Student: What is the target, and where does the binder sit?

Tutor: It is a P-II family nitrogen regulatory protein from Treponema parvum. The site combines an acidic helix, a second helix running into a loop with exposed valine and glycine, and neighbouring loops.

Student: Here is the target: MPDTGDEKIKLRRLEIICSQSIAEDMLEGFKYKKIKCYTQFPSVMGSGYSVPKLGDSIWPQLNTMFIVYCTKDDAKKIRELITDLRKQYVGEGLACYVSKAKEW

And the starting three-helix minibinder: MSEEEREADALAEIALEAHERFLKAYFELERLEEAGEDTREAAERFYRRHAEVVGARLAIEEYGRSKSKRTKRRARRILKERSLELVRRLQ

Computed backbone of the complex, before any changes:
Amino acid sequence: MPDTGDEKIKLRRLEIICSQSIAEDMLEGFKYKKIKCYTQFPSVMGSGYSVPKLGDSIWPQLNTMFIVYCTKDDAKKIRELITDLRKQYVGEGLACYVSKAKEW
Amino acid sequence: MSEEEREADALAEIALEAHERFLKAYFELERLEEAGEDTREAAERFYRRHAEVVGARLAIEEYGRSKSKRTKRRARRILKERSLELVRRLQ
């Protein structure tokens, strides 16, 4: 039978950066989707283009950053949340990067 | 309608008006970029309108922190529902 090692190898790391004004909706979405484990950096400075290209992910302003280590299934729930938020916040920066992670 | 409900509606309306101005600025900037036209003034307006909408949203959060979480929750609900309608209307 598989041990916890296989489970740990399939972890995902999500790095999410958005305007502080969107952060409360993100937190509410985490609660609704039952994402309980995350780290929030509530005030980070970002930089981007001087003239925003449509769809720019990071803007020169105070942002919040979330780091989430989660299962592949939870990462899918977070992708759904981000997709929905982008529909509401058209033209605003909301960046999400996904990578594989292994817990030691 | 209670005073808290009236206050929530007022807070949401301010944020929605700012959001509408922002979306108009965003779509105008998009149009100019696609047309290959000068975007300098439109980009400056876009940044100003974005700062305005961010400020209005943060004011709602501060109201919840300092006065009434119930009013904040109502304002946020109204804002979410009507923002989606606004986006659909303006494209």

Tutor: All structures and binding changes here are computed predictions, not observations. Each candidate alters the template, meaning the best binder so far.

Student: Take L58F, E61T and R76Y. On binder helix 2, L58 has no steady contact and E61 lies against the target's like-charged E24. On helix 3, R76 forms salt bridges with target D25 and E28. How does this candidate bind?

Tutor: Far more weakly than the template, by prediction, with no reliable pose. Losing the salt bridges could explain it, but the three changes cannot be separated.

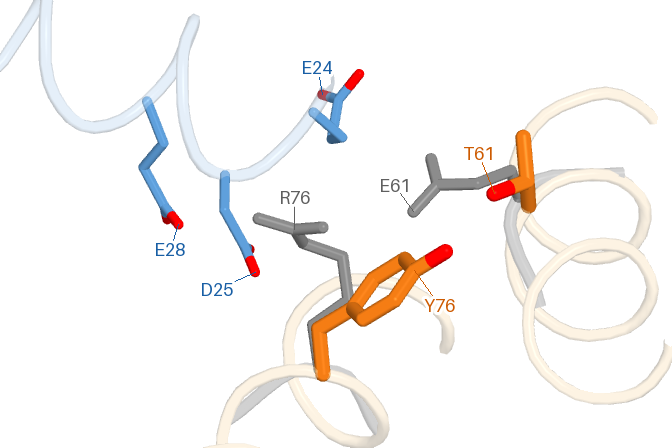
R76Y and E61T on the template's pose near target E24, D25 and E28, with old side chains gray, new ones orange and target residues blue. The close-ups each come from a single predicted structure, whose polar contacts are dashed; the discussion ignores those that don't recur across predictions.

Student: Keep or cut T39N, F46I and L58P, all in helix 2? F46 grazes target G91, while the other two have no steady partner.

Tutor: Cut; predicted binding worsens sharply, and the binder has no clear placement. Proline disrupts helical hydrogen bonding, making L58P a suspect.

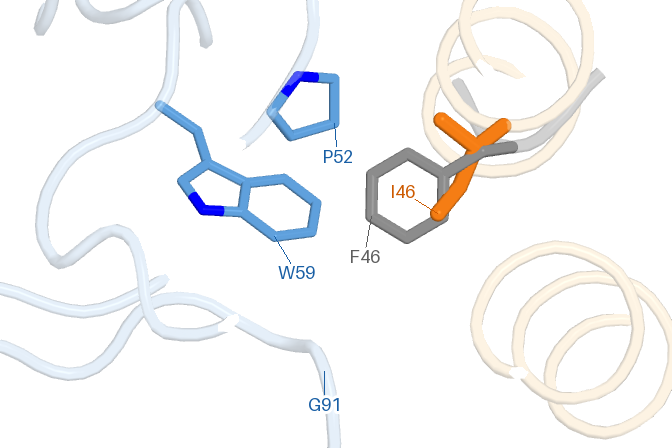
F46I on the template's pose near target P52, W59 and G91.

Student: How do L58Q, R76I and K80L rank? L58 has no steady partner, R76 pairs with the target's acids, and K80, on helix 3, rests against target Q88.

Tutor: Far below the template in predicted binding, without a dependable pose. Removing two positive charges near an acidic surface plausibly contributes.

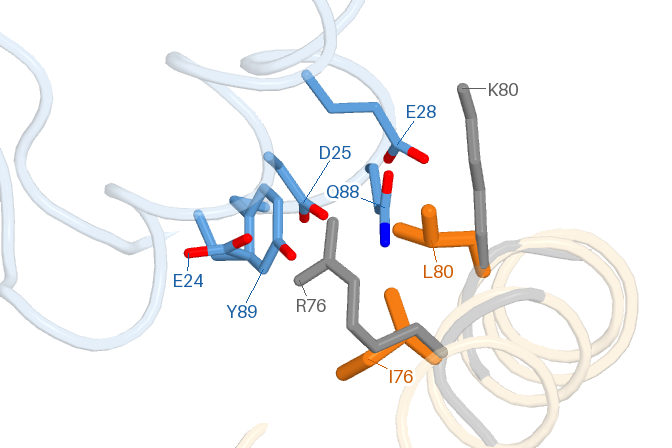
R76I and K80L on the template's pose near target E24, D25, E28, Q88 and Y89.

Student: What about S66A alone? This helix 2 serine makes no lasting target contact.

Tutor: It is predicted to bind far more weakly, and its position is uncertain. The contacts do not explain why.

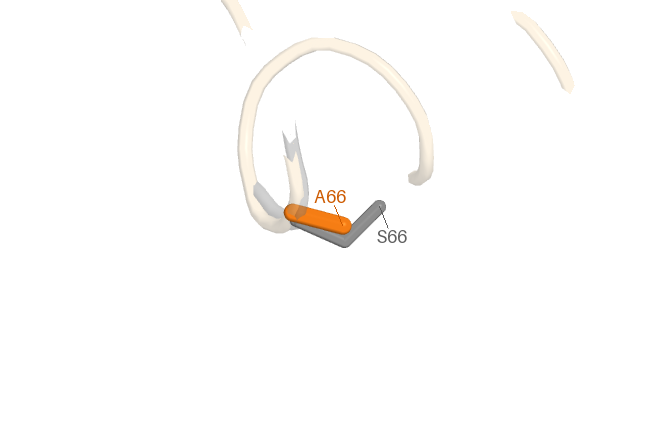
S66A on the template's pose, with no target residue close enough to draw.

Student: Your call on E30Y, R57Y and R76K? E30, on helix 1, has no steady contact. R57, on helix 2, hydrogen bonds to target S21, lies against Y89 and forms a salt bridge with E92. R76 pairs with target D25 and E28.

Tutor: Cut; computed binding falls steeply, with no trustworthy pose. Lysine preserves the charge at 76, but tyrosine cannot reproduce R57's salt bridge, a possible cause.

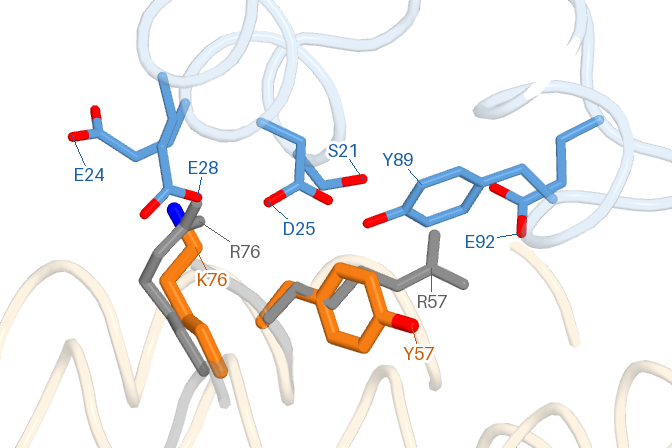
R57Y and R76K on the template's pose near target S21, E24, D25, E28, Y89 and E92.

Student: Where does F46Y rank? The phenylalanine only brushes target G91.

Tutor: Above the template in predicted binding, so it becomes the new template. Y46 hydrogen bonds to the backbone of target G91, and binder F27 now meets target V90. The added hydroxyl probably turns a glancing contact into an anchor, since glycine leaves its backbone accessible.

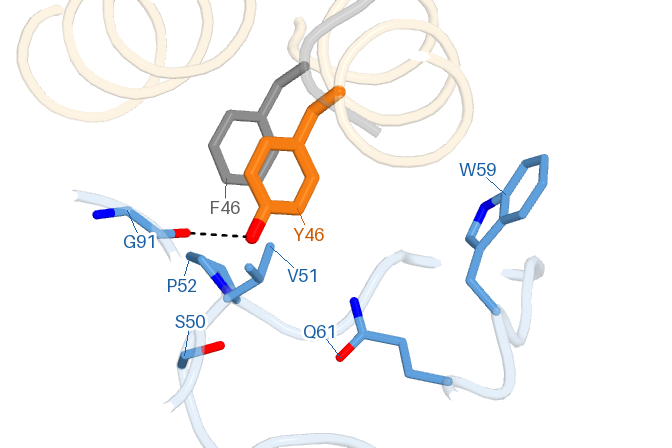
F46Y near target S50, V51, P52, W59, Q61 and G91.

Student: How does binding respond to L23R, Y46D and E61I? L23, on helix 1, grazes target V90, Y46 bonds to target G91, and E61 adjoins target E24.

Tutor: It is expected to be far weaker, and no convincing pose emerges. Aspartate lacks tyrosine's reach and arginine suits a valine neighbour poorly, so either could contribute.

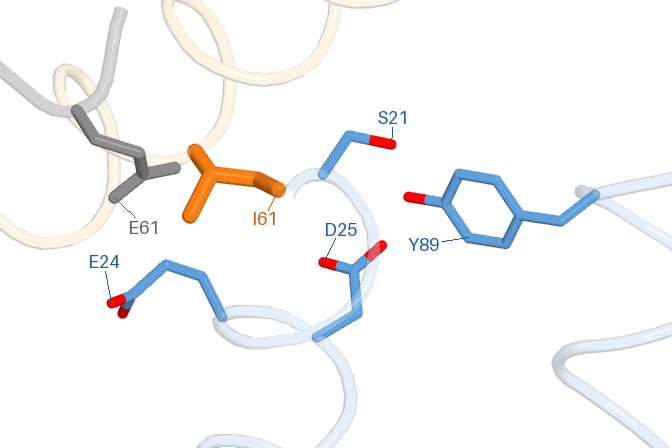
E61I on the template's pose near target S21, E24, D25 and Y89.

Student: Keep or cut Y46W, replacing the tyrosine bonded to target G91?

Tutor: Cut; predicted binding worsens greatly. Tryptophan only skims G91, and binder L84 loses target K87. The larger ring apparently cannot stand in for a well-placed hydroxyl.

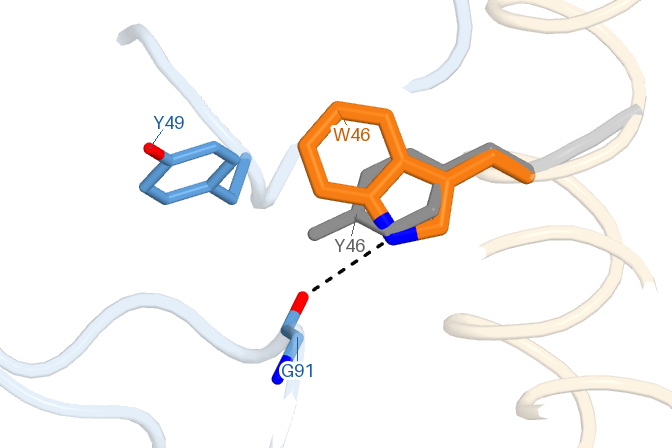
Y46W near target Y49 and G91, with the old binder laid onto the new pose.

Student: How does R57H rank? That arginine engages target S21, Y89 and E92.

Tutor: Far below the template by prediction, with no settled pose. This single change shows that the position matters. Histidine is shorter and mostly neutral, so it probably cannot link those partners.

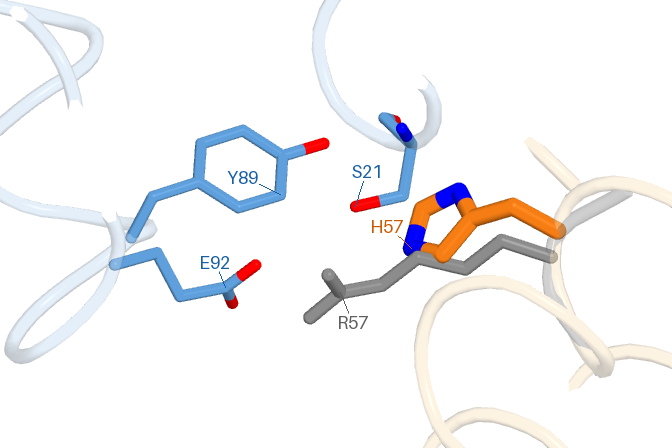
R57H on the template's pose near target S21, Y89 and E92.

Student: How does a candidate with E61Q and A75L bind? E61 faces target E24, and A75, on helix 3, has no steady contact.

Tutor: More tightly than the template, by prediction, and both changes carry forward. Q61 still lies against target E24 and adds a hydrogen bond to the backbone of S21, while binder R76 packs against target E28. Replacing a repelling charge with an amide is the likely benefit, though L75, still without a partner, may help indirectly.

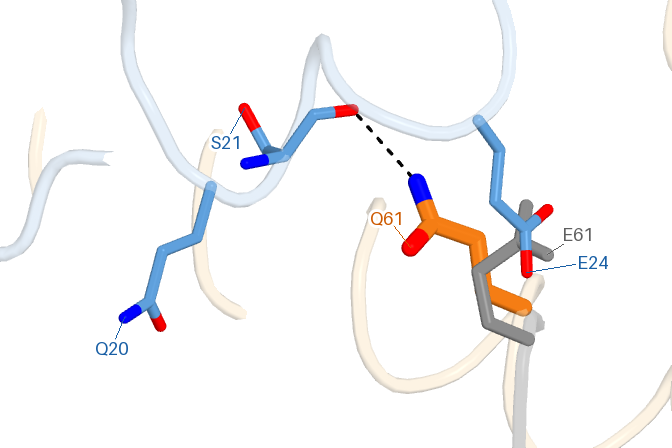
E61Q near target Q20, S21 and E24.

Student: Your call on Y46F with Q61L? Y46 now touches target V51 as well as bonding to G91, and Q61 bonds to target S21.

Tutor: Cut; modelled binding worsens. F46 meets target V51 and P52, and L61 still meets E24, but both backbone hydrogen bonds vanish. Binder E33 and V54 also lose target P52 and S21, respectively. Nonpolar packing seems not to repay those losses.

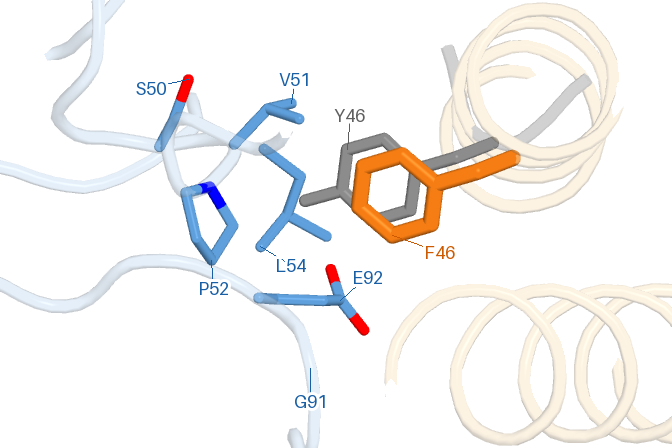
Y46F near target S50, V51, P52, L54, G91 and E92.

Student: Where does V53L rank? This helix 2 valine has no steady partner.

Tutor: About level in predicted binding, so the template stays. L53 grazes target E92, and binder R65 gains a salt bridge with target E24. New contacts evidently need not bring a net gain.

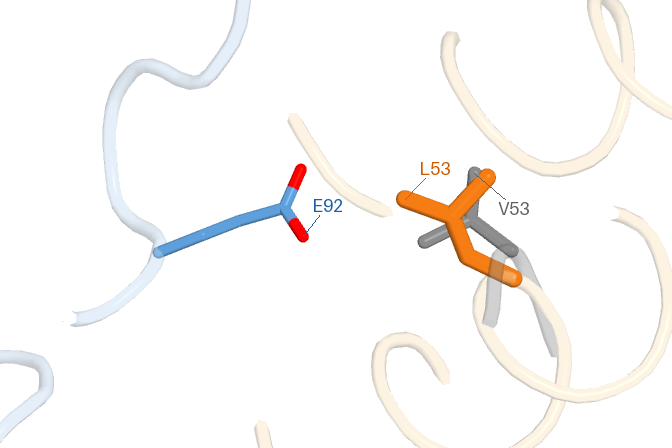
V53L near target E92.

Student: How does the R57K and Q61R candidate bind? R57 holds target S21, Y89 and E92, while Q61 meets target S21 and E24.

Tutor: Far more weakly, the prediction says. K57 pairs with target D25 and hydrogen bonds to Y89, but loses E92. R61 pairs with target E24, both hydrogen bonds to S21 disappear, and packing shifts around the target's P52 loop. The particular network seems to matter more than charge matching alone.

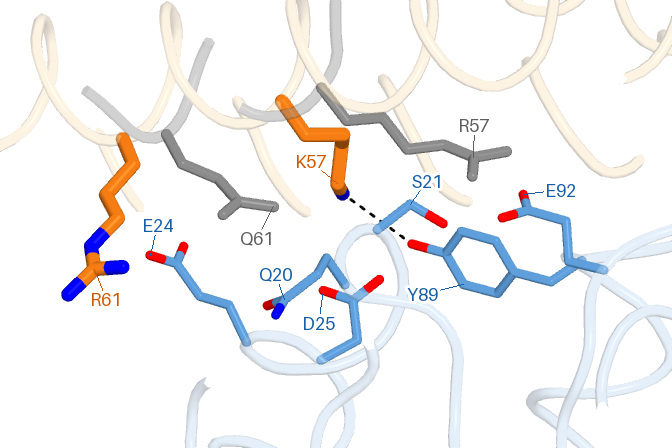
R57K and Q61R near target Q20, S21, E24, D25, Y89 and E92.

Student: Keep or cut F22L, Y47Q and Q61H? F22, on helix 1, covers target G91 and E92. Y47, on helix 2, touches target W59, and Q61 bonds to target S21.

Tutor: Cut; expected binding drops sharply, leaving no reliable pose. Removing two aromatic contacts may be costly, and histidine may not preserve glutamine's bond.

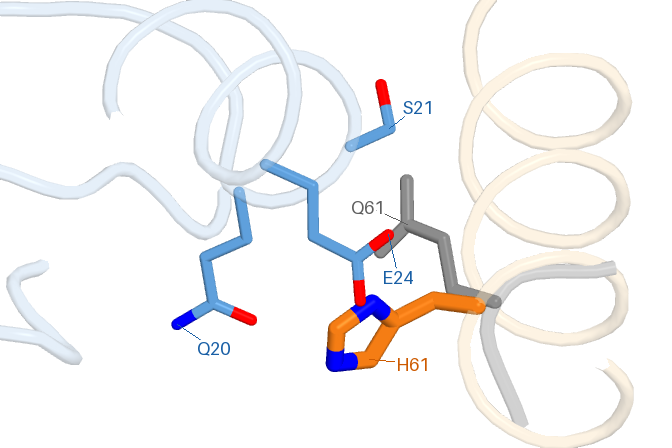
Q61H on the template's pose near target Q20, S21 and E24.

Student: How do F27N, A43V and R76L rank? F27, on helix 1, touches target V90, and A43, on helix 2, touches target L54. R76 pairs with target D25 and lies against E28.

Tutor: Below the template in predicted binding. N27 has no steady contact, V43 skims target V51 and P52, and L76 skims E24 and D25. Binder R65 gains a salt bridge to target E24, while binder E33 loses target P52. The lost aromatic packing and R76 salt bridge probably outweigh the gain.

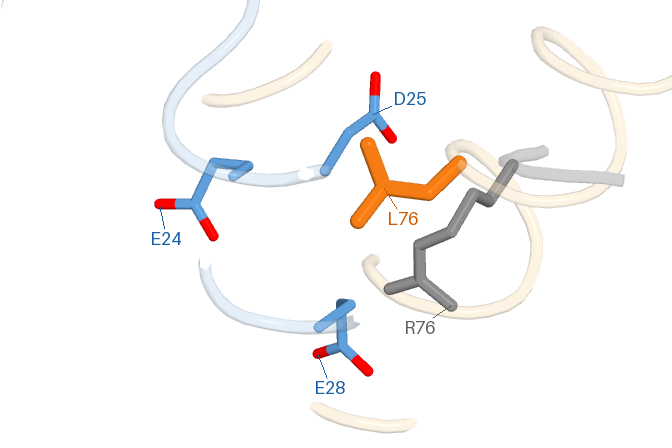
R76L near target E24, D25 and E28.

Student: How does binding respond to E30A, I60A and L79F? Neither E30 nor helix 2's I60 has a steady partner, and L79, on helix 3, grazes target Q88.

Tutor: It is predicted to tighten, and all three are kept. The alanines have no steady contacts, and F79 still only grazes Q88. Elsewhere, binder K72 gains a salt bridge with target E24, which binder R76 now touches too, while binder E33 and A43 lose target P52 and L54. The helices may settle differently, but no single change can be credited.

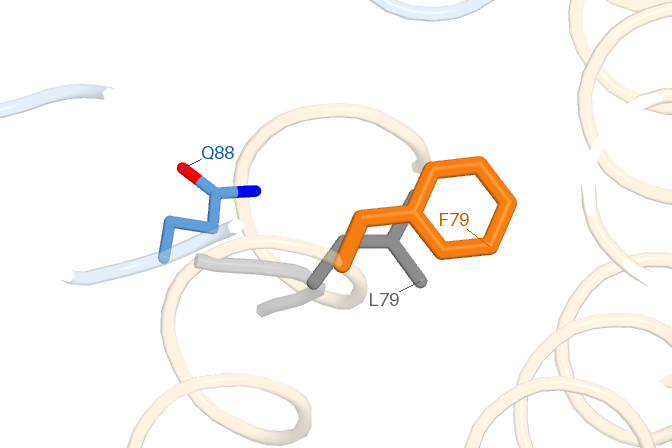
L79F near target Q88.

Student: Which design is best overall?

Tutor: This last one, carrying E30A, F46Y, I60A, E61Q, A75L and L79F. Its modelled interface is confident, and its predicted binding is far better than the starting design's.

Its sequence is: MSEEEREADALAEIALEAHERFLKAYFELARLEEAGEDTREAAERYYRRHAEVVGARLAAQEYGRSKSKRTKRRLRRIFKERSLELVRRLQ

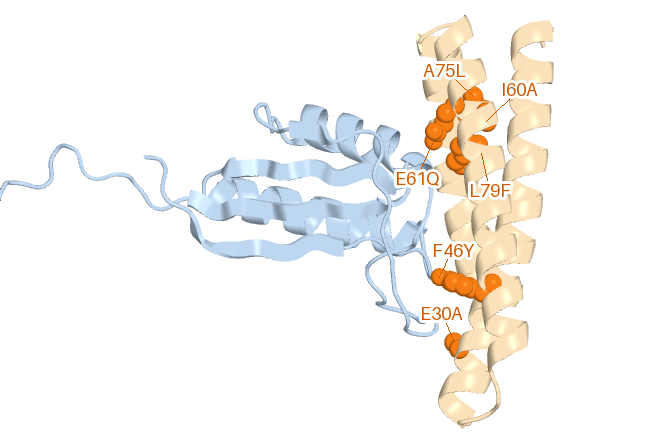
The final complex, with the target pale blue, the binder pale orange and side chains that differ from the start as orange spheres.

Student: So what does this target want from a binder?

Tutor: The predictions favor precise polar contacts surrounded by packing. Single changes support tyrosine at binder position 46, bonding to the backbone of target G91, and arginine at 57, linking target S21, Y89 and E92. Combined changes suggest a neutral amide at 61, beside target S21 and E24. Positive side chains at 72 and 76 complement target E24 and D25.

Around these, the binder's aromatic F22 and Y26 cover the target's V90 to E92 loop, and binder H50 bonds to target E92. Binder K80, L84 and V87 lie along target K87, Q88 and V90, while binder L58 meets target Q20 and S21. Those roles rest mainly on the modelled structure.

The predictions argue against tryptophan at 46, histidine at 57 and, for unexplained reasons, alanine at 66. More tentatively, they disfavor proline within helix 2, an acid facing target E24, replacing R76, and trading the backbone hydrogen bonds for nonpolar bulk or extra charge.